Biochemist: What is the target, and what does the starting design look like?

Target, an STN domain-containing protein from Chitinophaga: MKLTALLLLSACMCVSAKTLSQQVTISEKNAPLEKVFREIKRQTGYSFVYTARQLEKAAPVTLTVKNSHIREVLEACFRNQPLIYTLLDDMVIVKEKLPAIPRYDLPATPPPVKVKGKI

Starting binder, a 73-residue minibinder: DPYISEAMVTAAIAAATDEDGLLRMLDILIRLRQQPQPNLSAAERMMLIRRLRRAIKRLNRRLNGLPPDPDDQ

A model of the two together, with the target as the first chain:
């Protein structure tokens, strides 16, 4: 009985290793943005949601923070990027600064501009 | 079509195999968080949000060549 309760408590603590942490310590110089995302996820539990196109636009990141809150870290991380972020639940959603509107589900008004007629 | 239904979420998750599917799921999730959904109870809304978060994370990892994350449920 009591031994079983101790084992359950230990397993619970192991499972909760994925809690969201608010403090980040990172030192990176000219690191790929994806590497910085992985390190932030490792320390905080926040998942980054991004596309390959967005990563292709990213510049290398130089970042030094100690015991900093997640928002401070993200502001520093995105400062010199053509990208922005939104926090939504446990996710950091990456978006482009400029409005590119490829609305595949919105053919209501503009006909598809398709081709050689545009030049 | 401003209201989000469980059927809409289920269909969006089932169809999501590429970046367009990922972005569509994100749009639905943002709308669930930021817009009134009078057709859903609080419990239904939270359940749909959890389903979308899990699906978004899993698809995003797959599209970026990352292994499944056991912490995503």
């Amino acid at each position: 009985m009591k031994l079983t309760a101790l084992l359950l408590l230990s397993a619970c603590m192991c499972v909760s290793a994925k809690t969201l942490s608010q403090q980040v310590t990172i030192s990176e110089k000219n690191a790929p943005l994806e590497k910085v995302f992985r390190e932030i996820k490792r320390q905080t539990g926040y998942s980054f949601v991004y596309t390959a196109r967005q990563l292709e636009k990213a510049a290398p990141v130089t970042l030094t923070v100690k015991n900093s809150h997640i928002r401070e870290v993200l502001e520093a991380c995105f400062r010199n990027q053509p990208l922005i972020y939104t926090l939504l639940d446990d996710m950091v959603i990456v978006k482009e600064k400029l409005p590119a509107i490829p609305r595949y589900d919105l053919p209501a008004t503009p006909p598809p501009v398709k081709v050689k007629g545009k030049i | 079509d401003p209201y989000i239904s469980e059927a809409m979420v289920t269909a969006a998750i089932a169809a999501a195999t590429d970046e367009d599917g990922l972005l569509r799921m994100l749009d639905i999730l943002i709308r669930l968080r930021q817009q009134p959904q009078p057709n859903l109870s609080a419990a239904e809304r939270m359940m749909l949000i959890r389903r979308l978060r899990r699906a978004i994370k899993r698809l995003n990892r797959r599209l970026n060549g990352l292994p499944p994350d056991p912490d995503d449920q």

Structural biologist: Structures and binding outcomes here are all computed from modelled interfaces, not measured. The binder's second and third helices lie against target strands and loops, including Val49, Leu88, Met91 and Ile93, with salt bridges to the target's Asp89, Asp90 and Lys41. This is our first template, the best design so far, on which each variant is built and against which it is judged.

Biochemist: Binder Ile30 grazes target Leu88, while Asn60 packs on Val49 and hydrogen-bonds to the backbone of Phe48 and Tyr50. Is binding better after p.Ile30Tyr + p.Asn60Trp, or not?

Structural biologist: Not. It's predicted to be far worse, with no reliable pose. Tryptophan cannot reproduce the amide's paired donor and acceptor, and either ring may be too bulky. The template stays.

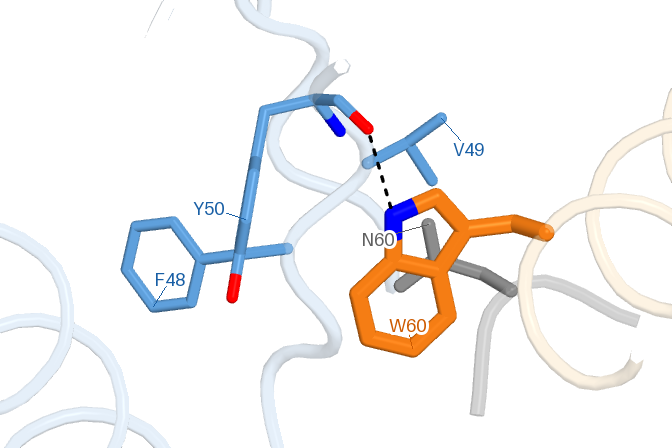
p.Asn60Trp beside target Phe48, Val49 and Tyr50, with the old side chain gray, the new one orange and target residues blue. Throughout, dashed lines are the polar contacts of just the one model drawn; the text goes by what most predictions agree on, which may be fewer bonds.

Biochemist: Binder Gln34 has no steady contact; binder Arg53 packs on target Asp89 and Met91, salt-bridging Asp89. Classify p.Gln34Arg + p.Arg53Lys as affinity-enhancing, affinity-reducing or neutral.

Structural biologist: Affinity-enhancing, by prediction, so it becomes the template. Lys53 keeps those contacts and adds a bridge to Asp90, while Arg34 brushes target Thr86, Leu87 and Leu88. Engaging both aspartates may help, though neither edit is isolated.

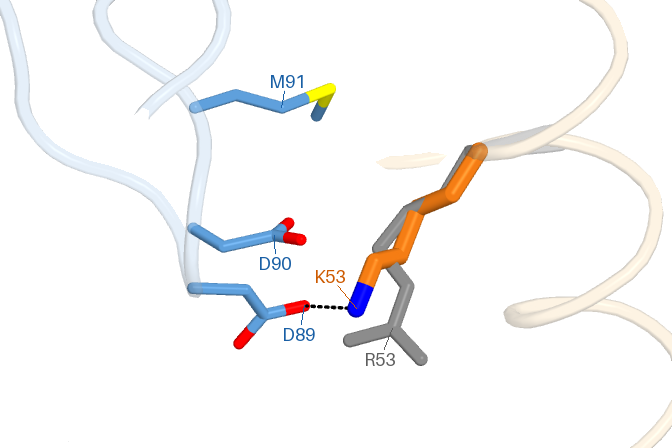
p.Arg53Lys with target Asp89, Asp90 and Met91.

Biochemist: Binder Ile49 only skims target Asp89, and Lys53 bridges both aspartates. Would p.Ile49Val + p.Lys53Met make a stronger or weaker binder?

Structural biologist: Weaker, in the model. The binder's Val49 still skims Asp89. Met53 packs on Asp89 and Met91 but forms no salt bridges, so the missing charge is the likelier cause.

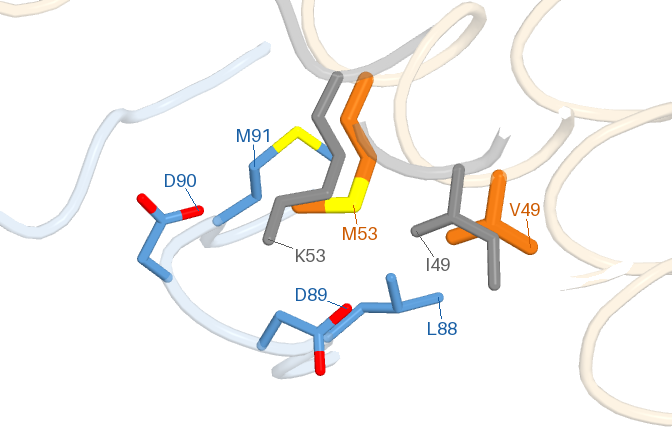
p.Lys53Met + p.Ile49Val with target Leu88, Asp89, Asp90 and Met91.

Biochemist: Alongside Lys53, binder Lys57 bridges target Asp90 and packs on Ser47 and Met91. True or false: with p.Lys53Tyr + p.Lys57Met, the binder no longer binds as well as the template.

Structural biologist: True, it's expected to bind less well. Tyr53 hydrogen-bonds to Asp90, Met57 adds packing on target Val49, and binder Leu29 reaches Met91. These gains apparently cannot replace the lysines' salt bridges to the acidic loop.

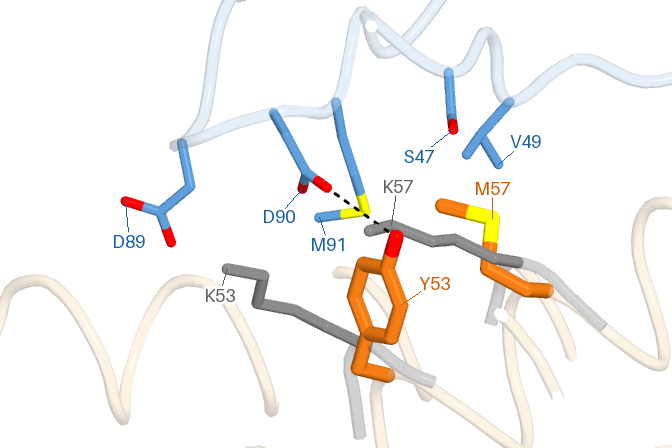
p.Lys53Tyr + p.Lys57Met with target Ser47, Val49, Asp89, Asp90 and Met91.

Biochemist: Binder Arg33 packs on target Leu88 and bridges Asp89, Lys57 pairs with Asp90, and Asp69 with Lys41. Tag p.Arg33His + p.Lys57Tyr + p.Asp69Arg as better, worse or a tie.

Structural biologist: Worse, as computed. His33 and Tyr57 offer their aspartates hydrogen bonds instead, and Arg69 finds no steady partner. The pose shifts, bringing binder Leu29 onto Met91 and Ile30 onto Ile93. Again, extra packing seems a poor trade for charge pairing.

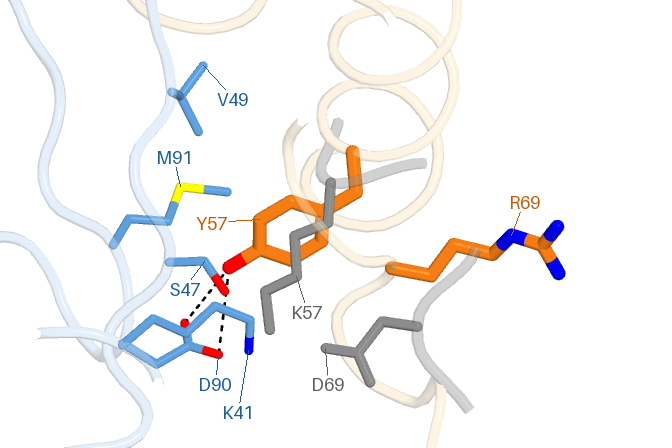
p.Lys57Tyr + p.Asp69Arg with target Lys41, Ser47, Val49, Asp90 and Met91.

Biochemist: Binder Thr17 makes no lasting contact, Leu26 packs on target Val49 and Ile93, and Lys53 still bridges both aspartates. Does p.Thr17Arg + p.Leu26Ser + p.Lys53Arg improve binding?

Structural biologist: Yes, predicted binding improves, and this is the new template. Arg17 has no steady partner, Ser26 touches Val49 and Ile93 only lightly, and the restored Arg53 bridges Asp90 and packs on Met91. Binder Lys57 leaves Ser47, but Glu19 gains packing on target Ala52, Leu23 on Thr51, and Asp20 bridges the target's own Arg53. Perhaps the smaller serine lets helix 2 settle differently, though the credit is not separable.

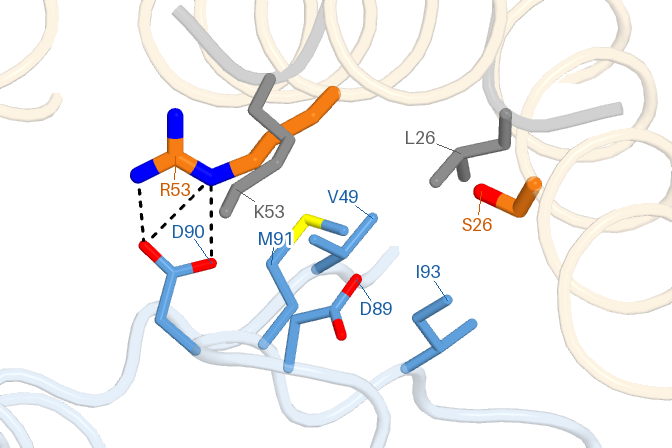
p.Lys53Arg + p.Leu26Ser with target Val49, Asp89, Asp90, Met91 and Ile93.

Biochemist: Binder Lys57 now contacts target Asp90 and Met91, and Asp71 grazes Lys18. Is p.Lys57Arg + p.Asp71Glu affinity-enhancing, affinity-reducing or neutral?

Structural biologist: Strongly affinity-reducing, in the prediction. Arg57 keeps Met91 and hydrogen-bonds to Ser47, but loses Asp90 and sits near the positive Lys41. Glu71 has no steady contact, and binder Asp69 loses its Lys41 bridge. Conserving charge may not suffice when the charged group lands elsewhere.

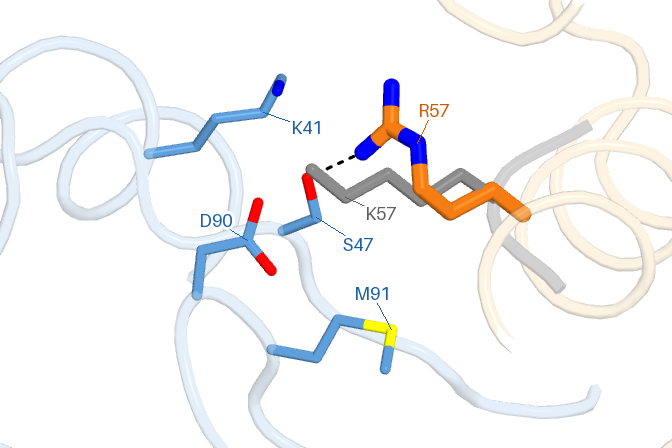
p.Lys57Arg with target Lys41, Ser47, Asp90 and Met91.

Biochemist: Binder Glu19 packs on target Thr51 and Ala52, hydrogen-bonding to the Ala52 backbone; binder Arg53 bridges Asp90. Stronger or weaker with p.Glu19Asn + p.Arg53Met?

Structural biologist: Weaker, the model says. The shorter Asn19 retains only Thr51. Met53 packs on Asp89 and Met91 without a bridge, and binder Asp20 loses target Arg53. Binder Ile56 gains Met91, but the polar losses probably outweigh that.

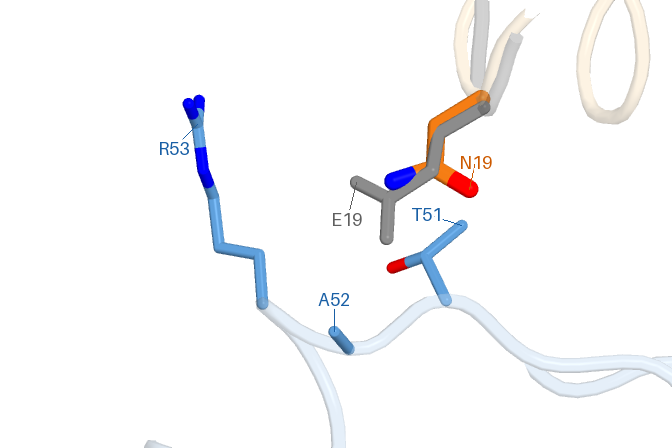
p.Glu19Asn with target Thr51, Ala52 and Arg53.

Biochemist: Binder Leu23 rests on target Thr51, and Asp71 lightly touches Lys18. True or false: p.Leu23Tyr + p.Asp71Trp binds less well than the template.

Structural biologist: True, and the predicted drop is large. Tyr23 keeps Thr51 and hydrogen-bonds to target Gln54 and the Val94 backbone, while Trp71 packs on Lys18. However, binder Glu19 loses its packing on Ala52, Asp20 its bridge to Arg53, and Ile30 its contact with Leu88. The rings may win local contacts by unseating helix 2.

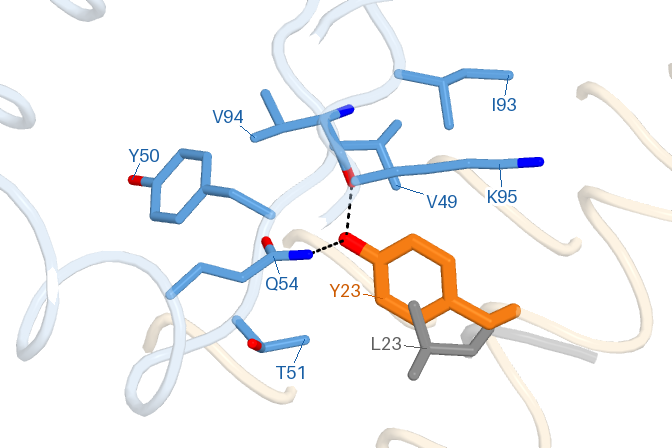
p.Leu23Tyr with target Val49, Tyr50, Thr51, Gln54, Ile93, Val94 and Lys95.

Biochemist: Binder Leu29 and Arg33 both lean on target Leu88, Arg33 also bridges Asp89, and Asp71 skims Lys18. Better, worse or a tie for p.Leu29Pro + p.Arg33Phe + p.Asp71Glu?

Structural biologist: Far worse by prediction, and no dependable pose emerges. Proline lacks the backbone NH that a helix needs, so it could distort helix 2, and phenylalanine cannot form the salt bridge.

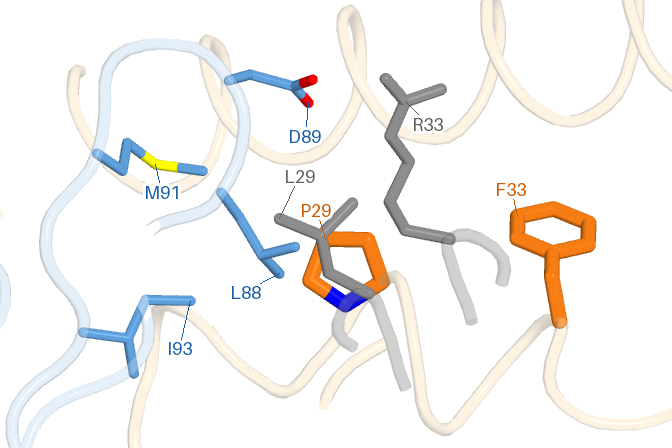
p.Arg33Phe + p.Leu29Pro laid onto the template's pose, with target Leu88, Asp89, Met91 and Ile93.

Biochemist: Neither binder Asp1 nor Glu44 touches the target steadily. Is binding better after p.Asp1Ser + p.Glu44Gln, or not?

Structural biologist: Better, yes, as modelled, and it becomes the template. Neither new residue makes steady contact, and binder Lys57 now lies near the like-charged target Lys18. The contacts don't explain this gain.

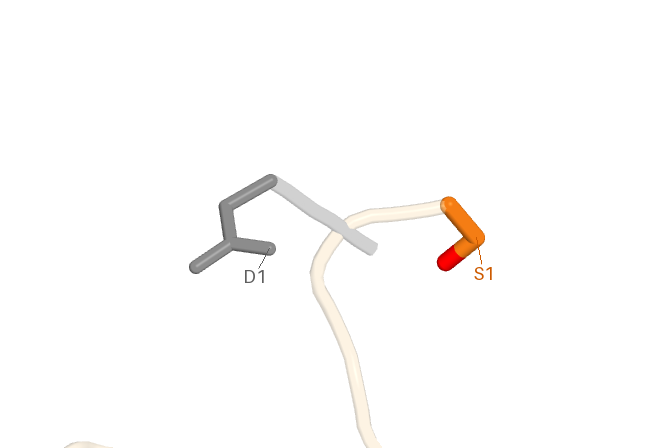
p.Asp1Ser with the old binder laid onto the new pose, and no target residue close enough to draw.

Biochemist: Binder Glu19 now bridges target Arg53 besides holding Thr51 and Ala52, while the binder's Arg53 bridges Asp90. How would you classify p.Glu19Arg + p.Arg53Ile?

Structural biologist: As sharply affinity-reducing, by computation. Arg19 keeps Thr51, loses Ala52 and puts a positive charge beside target Arg53. Ile53 packs on Asp89 and Met91 without a bridge. Binder Leu23 also leaves Thr51, and Ile30 leaves Ile93. Spoiling the charge match on both helices is a plausible cause.

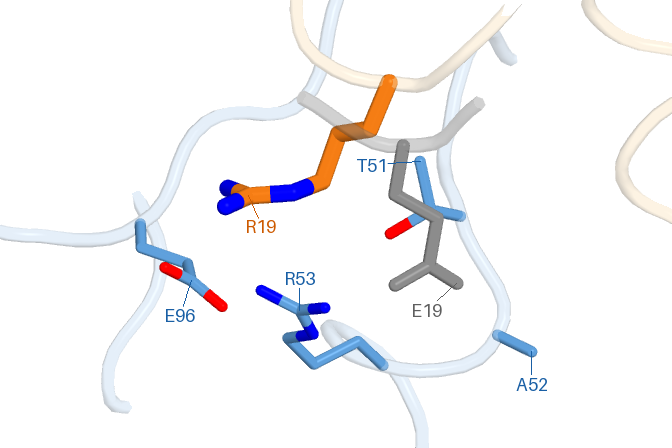
p.Glu19Arg with target Thr51, Ala52, Arg53 and Glu96.

Biochemist: Binder Leu22 packs on target Val49, and binder Arg53 contacts Asp90 and Met91. Would p.Leu22Lys + p.Arg53Tyr bind more strongly or more weakly?

Structural biologist: Much more weakly, we would expect; the complex cannot be placed with confidence. Lysine brings a charge to a hydrophobic contact, while tyrosine removes one from beside an aspartate. An earlier Tyr53 variant kept a pose, which casts suspicion on Lys22, although that template differed.

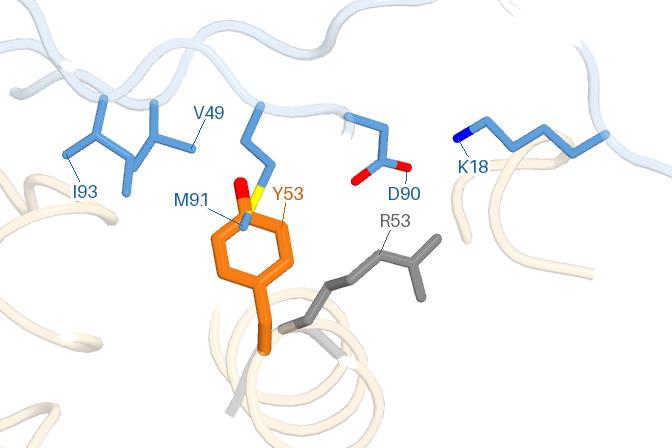
p.Arg53Tyr laid onto the template's pose, with target Lys18, Val49, Asp90, Met91 and Ile93.

Biochemist: Binder Ile30 now packs on target Thr86, Leu88 and Ile93, and Asn60 still bonds to the Phe48 and Tyr50 backbone. True or false: p.Ile30Leu + p.Asn60Tyr falls short of the template.

Structural biologist: True, predicted binding is far poorer, with no trustworthy pose. Leucine is the milder change, so I suspect the ring at 60, where tryptophan accompanied a similar result. Both variants also alter Ile30, however.

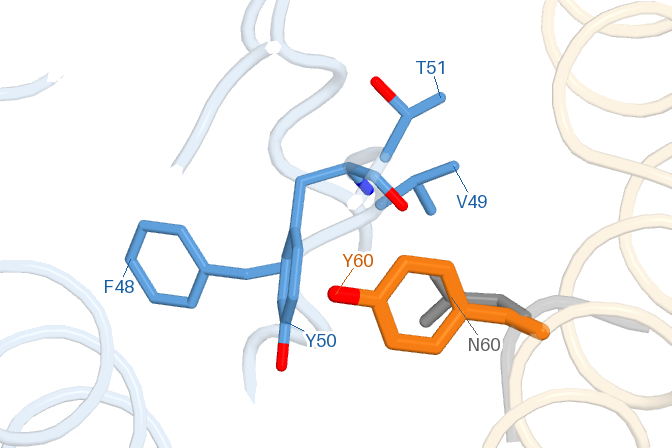
p.Asn60Tyr laid onto the template's pose, with target Phe48, Val49, Tyr50 and Thr51.

Biochemist: Binder Leu66 brushes target Glu34, Arg38 and Tyr50, and Asn60 has its backbone bonds and Val49 packing. Which tag fits p.Asn60Val + p.Leu66His: better, worse or tie?

Structural biologist: Worse, by a wide computed margin. Val60 packs on Val49, but its side chain cannot hydrogen-bond. His66 has no steady contact, and binder Asp69 loses Lys41. Valine is small, so bulk alone seems unlikely to explain the results at 60; the amide probably matters.

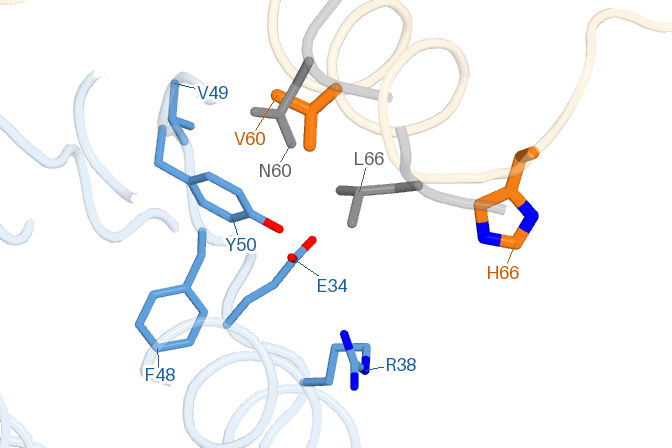
p.Asn60Val + p.Leu66His with target Glu34, Arg38, Phe48, Val49 and Tyr50.

Biochemist: Binder Glu19 bonds to target Ala52 and Arg53, Arg33 to Asp89, and Asn60 to the backbone around Val49. Does p.Glu19Gln + p.Arg33Ala + p.Asn60Ser improve binding?

Structural biologist: No, it's predicted to be much worse. Gln19 and Ala33 keep their packing but lose their polar bonds, and Ser60, though polar, seems too short, only grazing target residues 48 to 50. Binder Leu29 and Ile56 gain Met91, apparently without compensating.

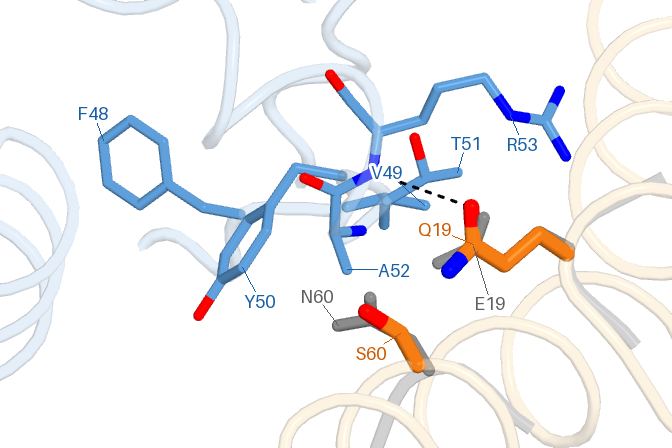
p.Glu19Gln + p.Asn60Ser with target Phe48, Val49, Tyr50, Thr51, Ala52 and Arg53.

Biochemist: Which design is best overall?

Structural biologist: The template carrying p.Asp1Ser + p.Thr17Arg + p.Leu26Ser + p.Gln34Arg + p.Glu44Gln, with position 53 back to arginine. Its modelled interface is confident, and its predicted binding is far better than the start's.

Final binder: SPYISEAMVTAAIAAARDEDGLLRMSDILIRLRRQPQPNLSAAQRMMLIRRLRRAIKRLNRRLNGLPPDPDDQ

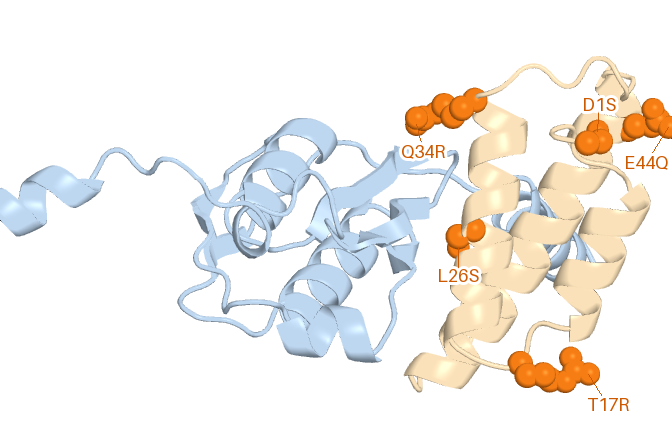
The final complex, target pale blue and binder pale orange, with side chains that differ from the start as orange spheres.

Biochemist: So what does this target want from a binder?

Structural biologist: The predictions favor a nonpolar centre with matched charges around it, though every variant combines edits, so individual roles are inferred. Binder Leu22 and Ile56 cover target Val49, Leu23 meets Thr51, and Ile30 covers Thr86, Leu88 and Ile93, with a small serine accommodated at 26. Binder Asn60 supplies an amide for the Phe48 and Tyr50 backbone, supported by Asn64.

The target's Asp89 and Asp90 call for positive partners: arginine at binder position 33, arginine or lysine at 53, and lysine at 57. Acidic binder residues answer the target's basic ones: Glu19 and Asp20 for Arg53, Asp27 for Lys95, Asp69 for Lys41 and Asp72 for Lys18.

The predictions argue against replacing Asn60, trading salt bridges for packing, reversing the charge at 19 or 69, putting a charge at 22 or a ring at 23, and introducing proline into helix 2.